The target was a DUF4180 domain-containing protein from Cytophagales.

Target sequence: MQVVLDSANINICYDPARKRLYQTWKGYLSVEEFIIAIDISLEYFRKHDINSILSDTTDQAVLAKEGSDYAARVTQEMVKLGLEKIAFVMPKSFFAKLAVEDYTRNTHGRMVGHFSTREEADNWLDKIN

Starting minibinder sequence: SALDELLDEAEKYDPEDFDIYDLGEYFAKMKVDFPGMGFDEKVEYLIENLDMPEALAEKLIDLFEEEGLSDEEQVDTTRELVEWKLHQ

Folding the sequences together gives this model.
């Protein structure tokens, strides 16, 4: 597993064996920080063979709507680049949970899964054939 | 969405509008006071005790009712909104 980005509020790792990005969000990110992290993820989709994302939002706090809207738009490009499934480990934060649910409503429903644990999320993503 | 409307309303106000003396004490009191209040009582409570703008308070309680939050969840969520504003 390769570290792509590691900061106070965001860790991104790449697993080439699973063709997967792992995103771990913690606390409050500015819209700028969030967009940068999303752009780095997209850059990895362009450079590597990736078909899945595990987004761990367990400890993610409120994010402004501009950020979540940007993530939804970038997801459409990631689909063109091979993204098949996105698994969320659901946040404890009420506002973050609603943002994930809104993201899901704006995305193809079979593509998005919601889980309580990383293990459940990984197992669901492993079903990609 | 109701969340989008809430966050859009909250962005109209500066972080310092939420910098209330002894804010943690207010949330502790709010956990005792909120149970049993109706919509209008909760909105008035937020205005009078947290100096929350009326439009923001109304949208927040609307969201709580739409999502079916318990009173304790409503207090915890109110704290989360205020802390988010203070981090801006």
């Amino acid at each position: 597993m390769q570290v792509v980005l590691d900061s106070a509020n965001i860790n991104i790792c790449y697993d080439p064996a699973r063709k997967r990005l792992y995103q771990t969000w913690k606390g409050y990110l500015s819209v700028e920080e969030f967009i940068i992290a999303i752009d780095i993820s997209l850059e990895y989709f362009r450079k590597h063979d990736i078909n899945s994302i595990l987004s761990d939002t367990t400890d993610q706090a409120v994010l402004a709507k501009e950020g979540s809207d940007y993530a939804a738009r970038v997801t459409q490009e990631m689909v063109k680049l091979g993204l098949e499934k996105i698994a969320f480990v659901m946040p404890k934060s009420f506002f973050a949970k609603l943002a994930v649910e809104d993201y899901t409503r704006n995305t193809h429903g079979r593509m998005v899964g919601h889980f309580s644990t990383r293990e459940e999320a990984d197992n669901w993503l492993d079903k990609i054939n | 969405s109701a969340l989008d409307e809430l966050l859009d309303e909250a962005e109209k106000y500066d972080p310092e509008d939420f910098d209330i003396y002894d804010l943690g004490e207010y949330f502790a009191k709010m956990k005792v006071d909120f149970p049993g209040m109706g919509f209008d009582e909760k909105v008035e409570y937020l205005i009078e005790n947290l100096d929350m703008p009326e439009a923001l308070a109304e949208k927040l309680i609307d969201l709580f009712e739409e999502e079916g939050l318990s009173d304790e969840e409503q207090v915890d969520t109110t704290r989360e909104l205020v802390e988010w504003k203070l981090h801006q």

All the structures and outcomes that follow were computed, and none was measured in an experiment.

Let's begin with L3V, in the binder's first helix, which left predicted binding essentially unchanged. Leucine had rested against the target's F95 and L98, and the smaller valine reached both as well. Elsewhere, binder L7 picked up target V62, while binder L63 and E67 lost touch with target L98. With no net advantage, the starting design remained the incumbent, the best design so far.

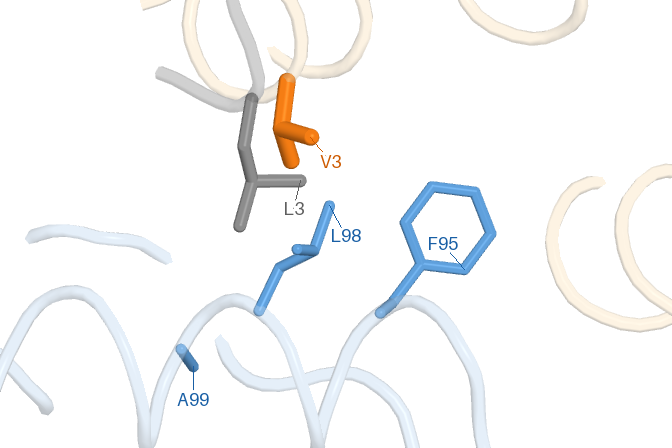
L3V beside target F95, L98 and A99, with the old side chain in gray, the new one in orange and target residues in blue. Only one of the repeated predictions is pictured each time, with dashes for its possible hydrogen bonds; a bond that most other predictions lack is treated as absent in the text.

E80S, in the binder's fifth helix, scored far below the incumbent. The glutamate had lain against target V62, S93 and F95 and made a hydrogen bond to S93. With serine, the calculation could not place the binder reliably at all. Serine can form hydrogen bonds too, but it was probably too short to replace either the reach or the packing of glutamate.

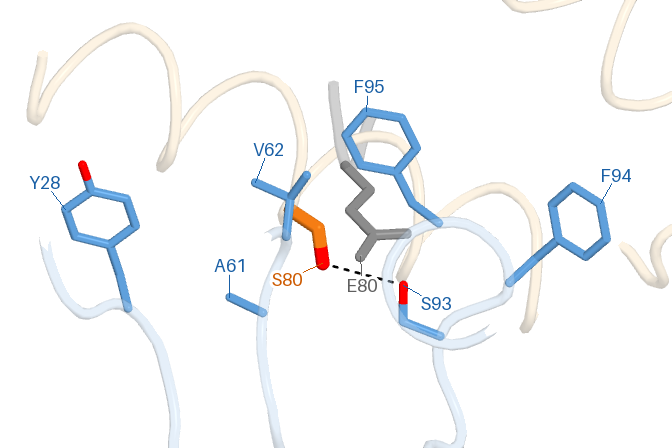
E80S with target Y28, A61, V62, S93, F94 and F95.

Back in the first helix, D4K made no real difference to predicted affinity. The aspartate had touched target K65 while sitting near the negatively charged target D102. Lysine kept the K65 contact and removed that pairing of negative charges, but it brought a positive side chain up to a positive one. Those effects may have cancelled, and the aspartate stayed.

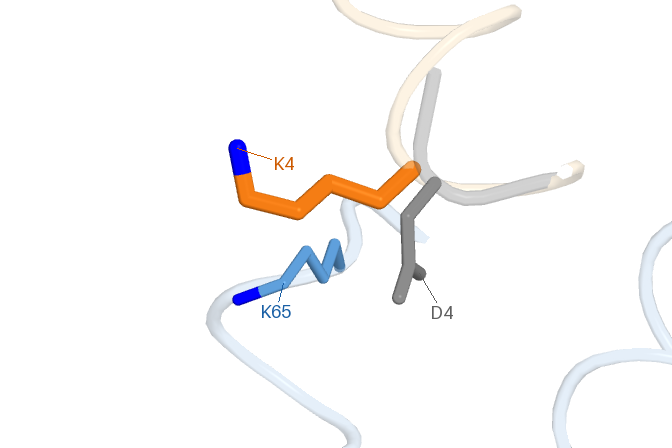
D4K next to target K65.

The E80D mutant was predicted to bind worse. Aspartate kept the charge, the hydrogen bond to target S93 and the contact with F95, but being one carbon shorter, it no longer lay against V62 or S93. Taken with the serine result, this suggested that the length of the side chain mattered here, and that the hydrogen bond alone was not enough.

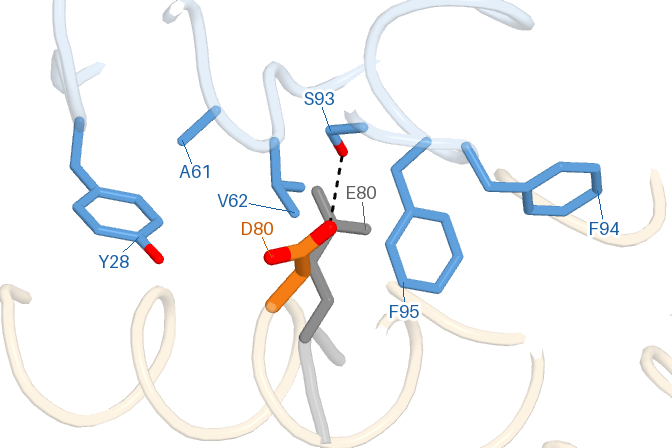
E80D among target Y28, A61, V62, S93, F94 and F95.

With E67P, in the binder's fourth helix, predicted binding was sharply reduced. Glutamate had leaned on target F94 and L98, whereas the proline mutant had no dependable binding pose. Proline lacks the backbone NH used in helical hydrogen bonding and restricts the chain's geometry. The likely problem was therefore a distorted helix, so we cannot tell how much the glutamate itself contributed.

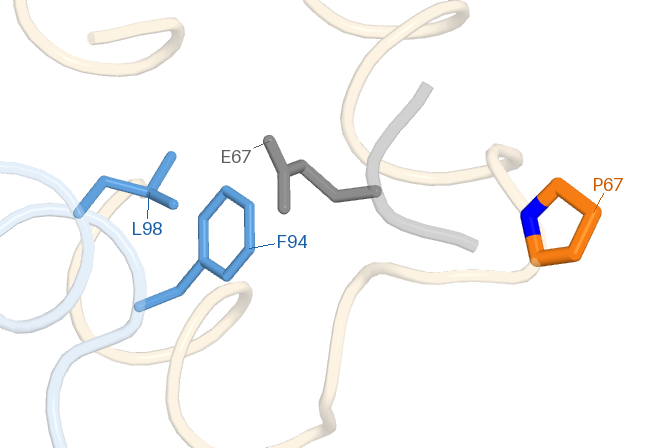
E67P near target F94 and L98, with the mutant laid onto the earlier design's pose.

W84Y, in the fifth helix, raised predicted affinity. Tryptophan had contacted target Y28, V62 and A64, and tyrosine retained Y28 and V62. Farther away, binder S1 gained a hydrogen bond to target D102, binder L3 reached target A99 and binder L60 reached target F95, although binder E67 lost target L98. Perhaps the smaller ring let the whole binder settle more closely. This mutant became the incumbent.

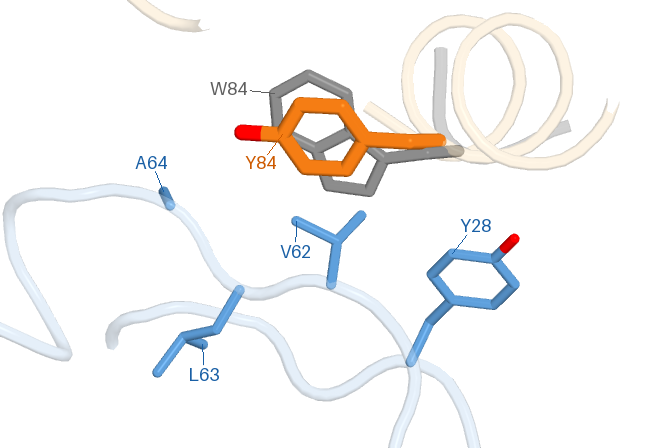
W84Y with target Y28, V62, L63 and A64.

On that background, E66D in the fourth helix was strongly disfavored by the calculation. Neither side chain made a lasting contact with the target. Yet binder L60 lost target F95 and binder Y84 lost target Y28, even as binder E80 gained a hydrogen bond to the F95 backbone. Aspartate suits helices less well than glutamate, so the effect may have passed through the binder's own structure.

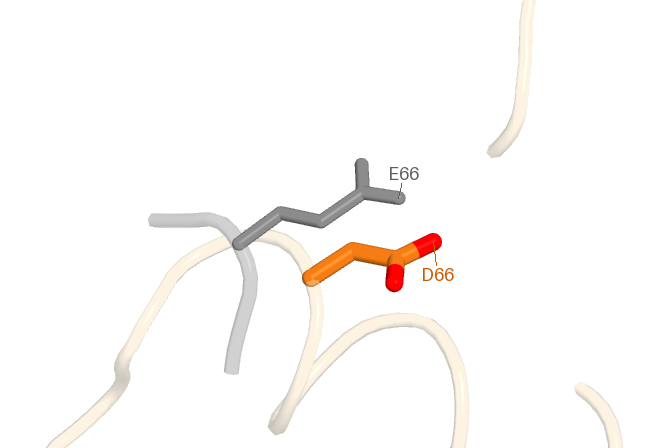
E66D, with no target residue close enough to be drawn.

Predicted affinity was lower for E83S, in the fifth helix. Glutamate and serine each only grazed target Y28, so the contacts did not explain the difference. Serine's weaker preference for helices was one possible cause. Binder E83 was retained.

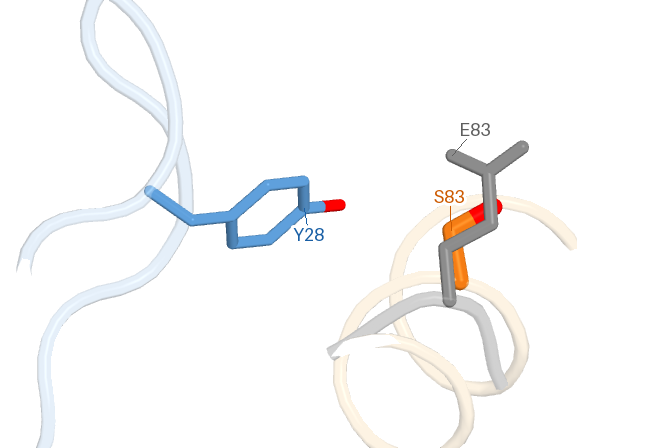
E83S beside target Y28.

T77A, also in the fifth helix, scored above the incumbent. Alanine touched target F94 and F95, just as threonine had. In addition, binder F64 now met target F94 and binder E67 regained target L98, though it also came near the similarly charged target E101. Alanine is small, nonpolar and comfortable in a helix, and it plausibly let its neighbors close in around the target's aromatic rings. The incumbent now carried W84Y and T77A.

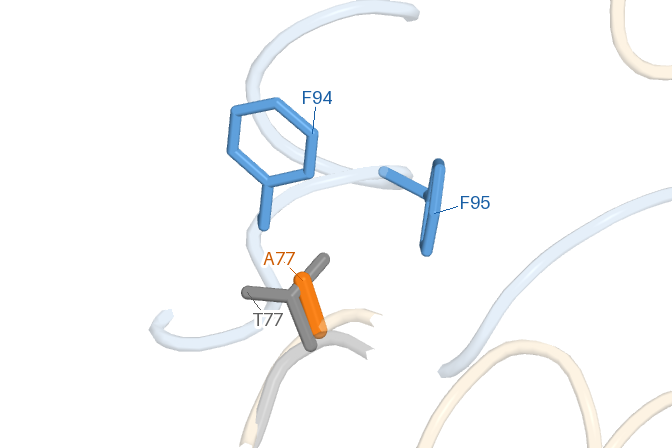
T77A against target F94 and F95.

Predicted binding was about the same after D4N. In the incumbent, this first-helix aspartate touched target K65 and lay near the acidic target residues D69 and D102. Neutral asparagine kept the K65 contact without that repulsion, but binder E11 came near target E66, another pair of negative charges. Negative, positive and neutral side chains had now performed alike at position 4, suggesting that charge counted for little there. The mutation was not kept.

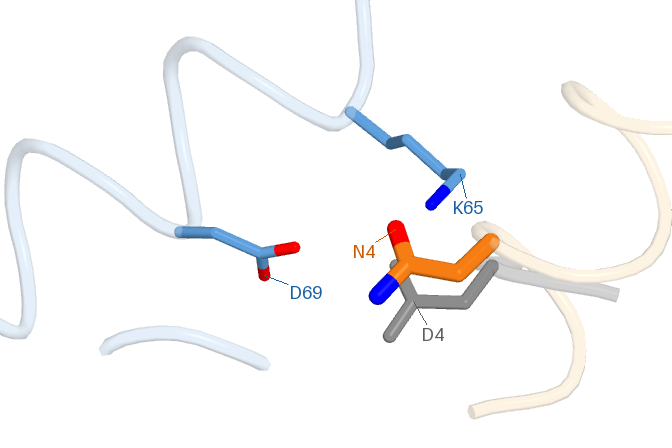
D4N with target K65 and D69.

One helical turn along, the L7N mutant was predicted to bind much worse. Leucine had only brushed target V62, L63 and K65. Asparagine made firmer contact with K65, and binder D4 formed a salt bridge to that lysine, while binder S1 lost its hydrogen bond to target D102. That trade hardly accounted for so large a drop. Replacing a hydrophobic, helix-friendly residue with a polar one may have unsettled the first helix.

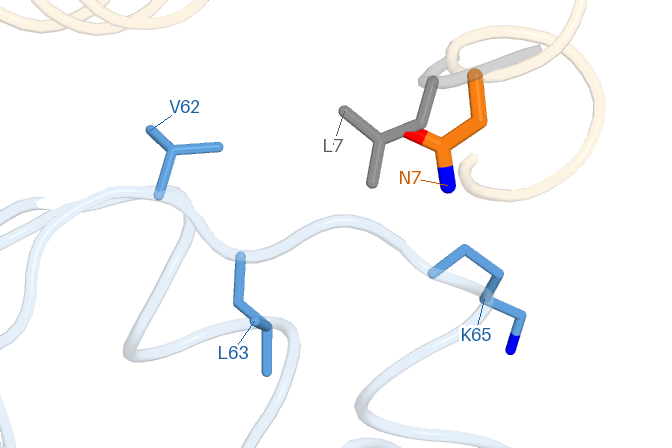
L7N near target V62, L63 and K65.

L3A, in the same helix, reduced predicted binding. In this incumbent the leucine touched target L98 and A99, and alanine reached only L98. Binder A77 also lost target F95. Binder L7 gained target V62 and binder E80 gained a hydrogen bond to the F95 backbone, but these did not compensate. A methyl group was probably too small to cover this hydrophobic stretch of target helix.

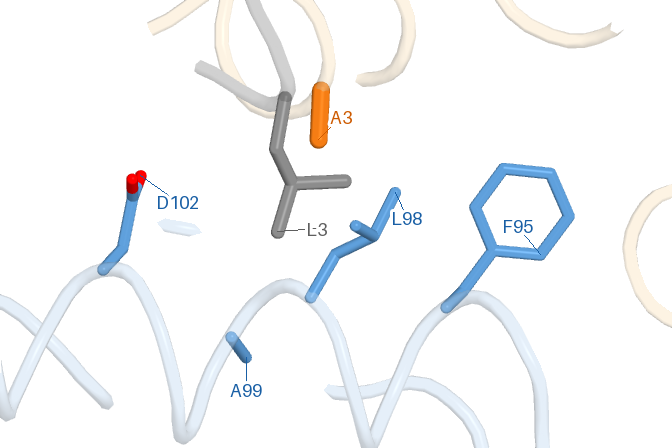
L3A with target F95, L98, A99 and D102.

The calculation also disfavored L3I. Isoleucine kept target L98, gave up A99 and touched F95 and D102 instead. It is the same size as leucine, so shape was the likelier issue, perhaps because it put a nonpolar group against charged D102. We cannot simply blame branching near the backbone, since valine shares that feature and had been tolerated in the starting design. Binder L3 stayed.

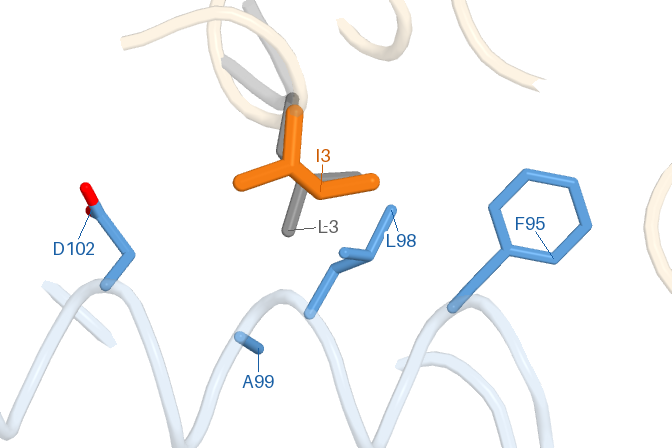
L3I with target F95, L98, A99 and D102.

Predicted binding was improved by L81I, in the fifth helix. Both side chains touched target F95, and the differences lay around them. Binder F64 gained target F95, while binder E80 came against target F94 and hydrogen-bonded to the F95 backbone. Binder A77 lost F95, and binder E67 moved away from the negative charge of target E101. The new shape seemed to adjust the fit around the two phenylalanines, and L81I joined W84Y and T77A in the incumbent.

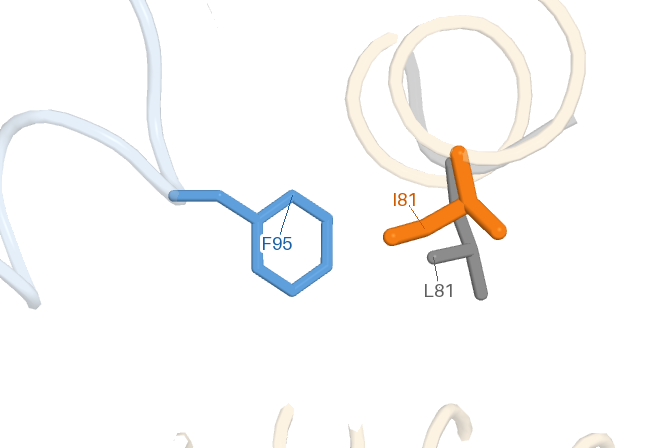
L81I against target F95.

L69F, in the loop after the binder's fourth helix, scored below that new incumbent. Phenylalanine touched target F94 as leucine had, and binder A77 regained target F95. However, binder F64 lost both F94 and F95. The bulkier ring may have crowded the site and displaced a more useful aromatic contact, so the leucine was retained.

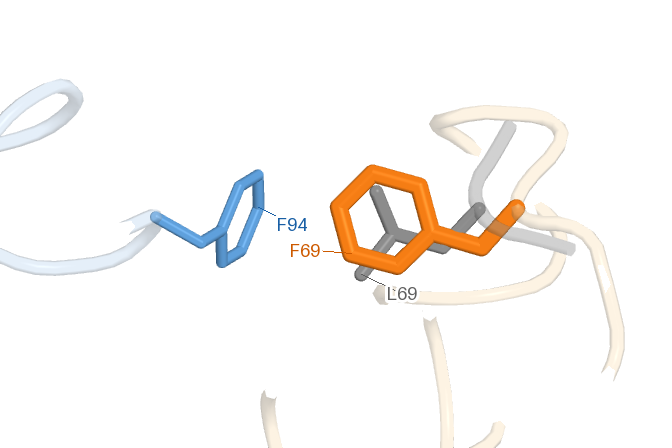
L69F beside target F94.

For F64E, in the fourth helix, predicted affinity was far lower. The binder's phenylalanine had nestled against target F94 and F95, and with glutamate the calculation found no convincing arrangement of the complex. Putting a charge among those rings probably both removed hydrophobic packing and imposed the cost of shielding a carboxylate from water.

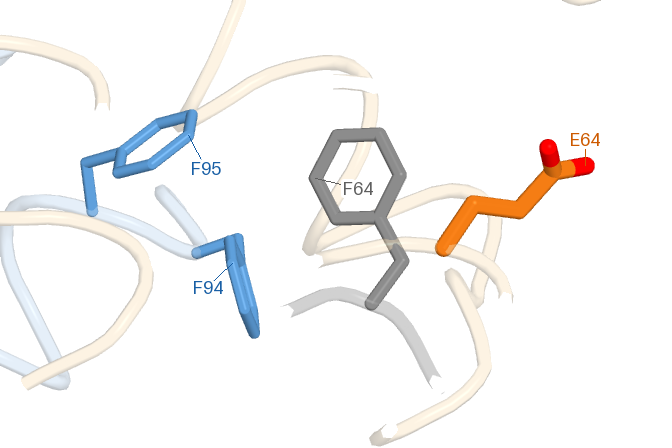
F64E near target F94 and F95, with the mutant laid onto the earlier design's pose.

H87N, near the end of the fifth helix, left predicted binding roughly where it was. Asparagine touched target Y28 just as histidine had, so a ring did not appear necessary there. Binder F64 lost its contact with target F95 without an evident penalty. The incumbent kept its histidine.

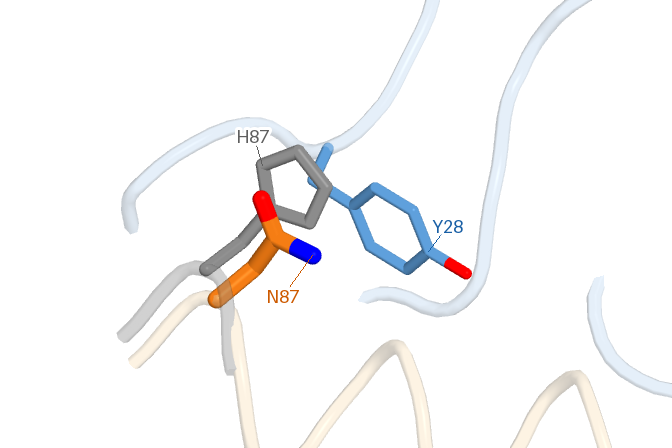
H87N next to target Y28.

The best design overall thus combined W84Y, T77A and L81I. It was predicted to bind far better than the starting design, and its interface was modelled with confidence.

Final sequence: SALDELLDEAEKYDPEDFDIYDLGEYFAKMKVDFPGMGFDEKVEYLIENLDMPEALAEKLIDLFEEEGLSDEEQVDATREIVEYKLHQ

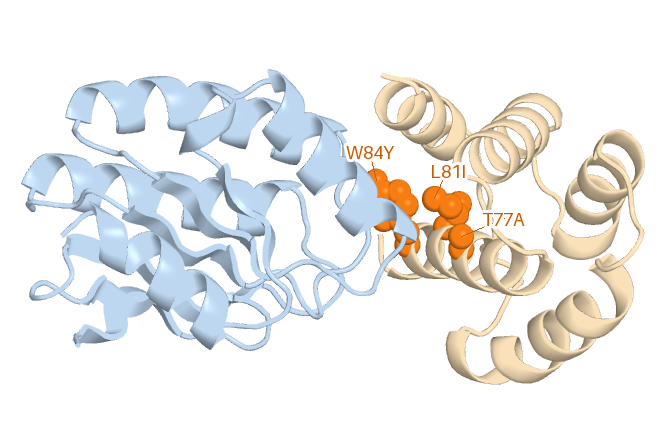
The whole final complex, with the target in pale blue, the binder in pale orange and the side chains that differ from the start as orange spheres.

So what does this target want from a binder? Above all, the predictions favored a close hydrophobic fit around its F94, F95 and L98. In the final model, binder L3, L6, L60, L63, F64, L69, A77 and I81 provided that surface, although L6, L60 and L63 were never varied. The calculation preferred phenylalanine to glutamate at 64, alanine to threonine at 77, isoleucine to leucine at 81, and leucine to phenylalanine at 69. At position 3, leucine beat alanine and isoleucine, while valine matched it in the starting design.

Beside that patch, the predictions favored a full-length glutamate at binder position 80, which in the final model hydrogen-bonded to target S93 and to the backbone of F94 and F95. They favored tyrosine over tryptophan at 84, where it finally lay against target Y28, V62 and A64, and glutamate over serine at 83, which ended up hydrogen-bonded to target Y28. Binder positions 4 and 87 tolerated the polar alternatives tried.

The changes to avoid, according to the calculation, were shortening binder E80, putting a negative charge at 64 and placing proline at 67. Asparagine at 7 and aspartate at 66 were also heavily penalized, even though the residues they replaced had little or no contact with the target. What the predictions favored, in the end, were modest changes of size and shape that preserved the helices and drew neighboring side chains onto the target.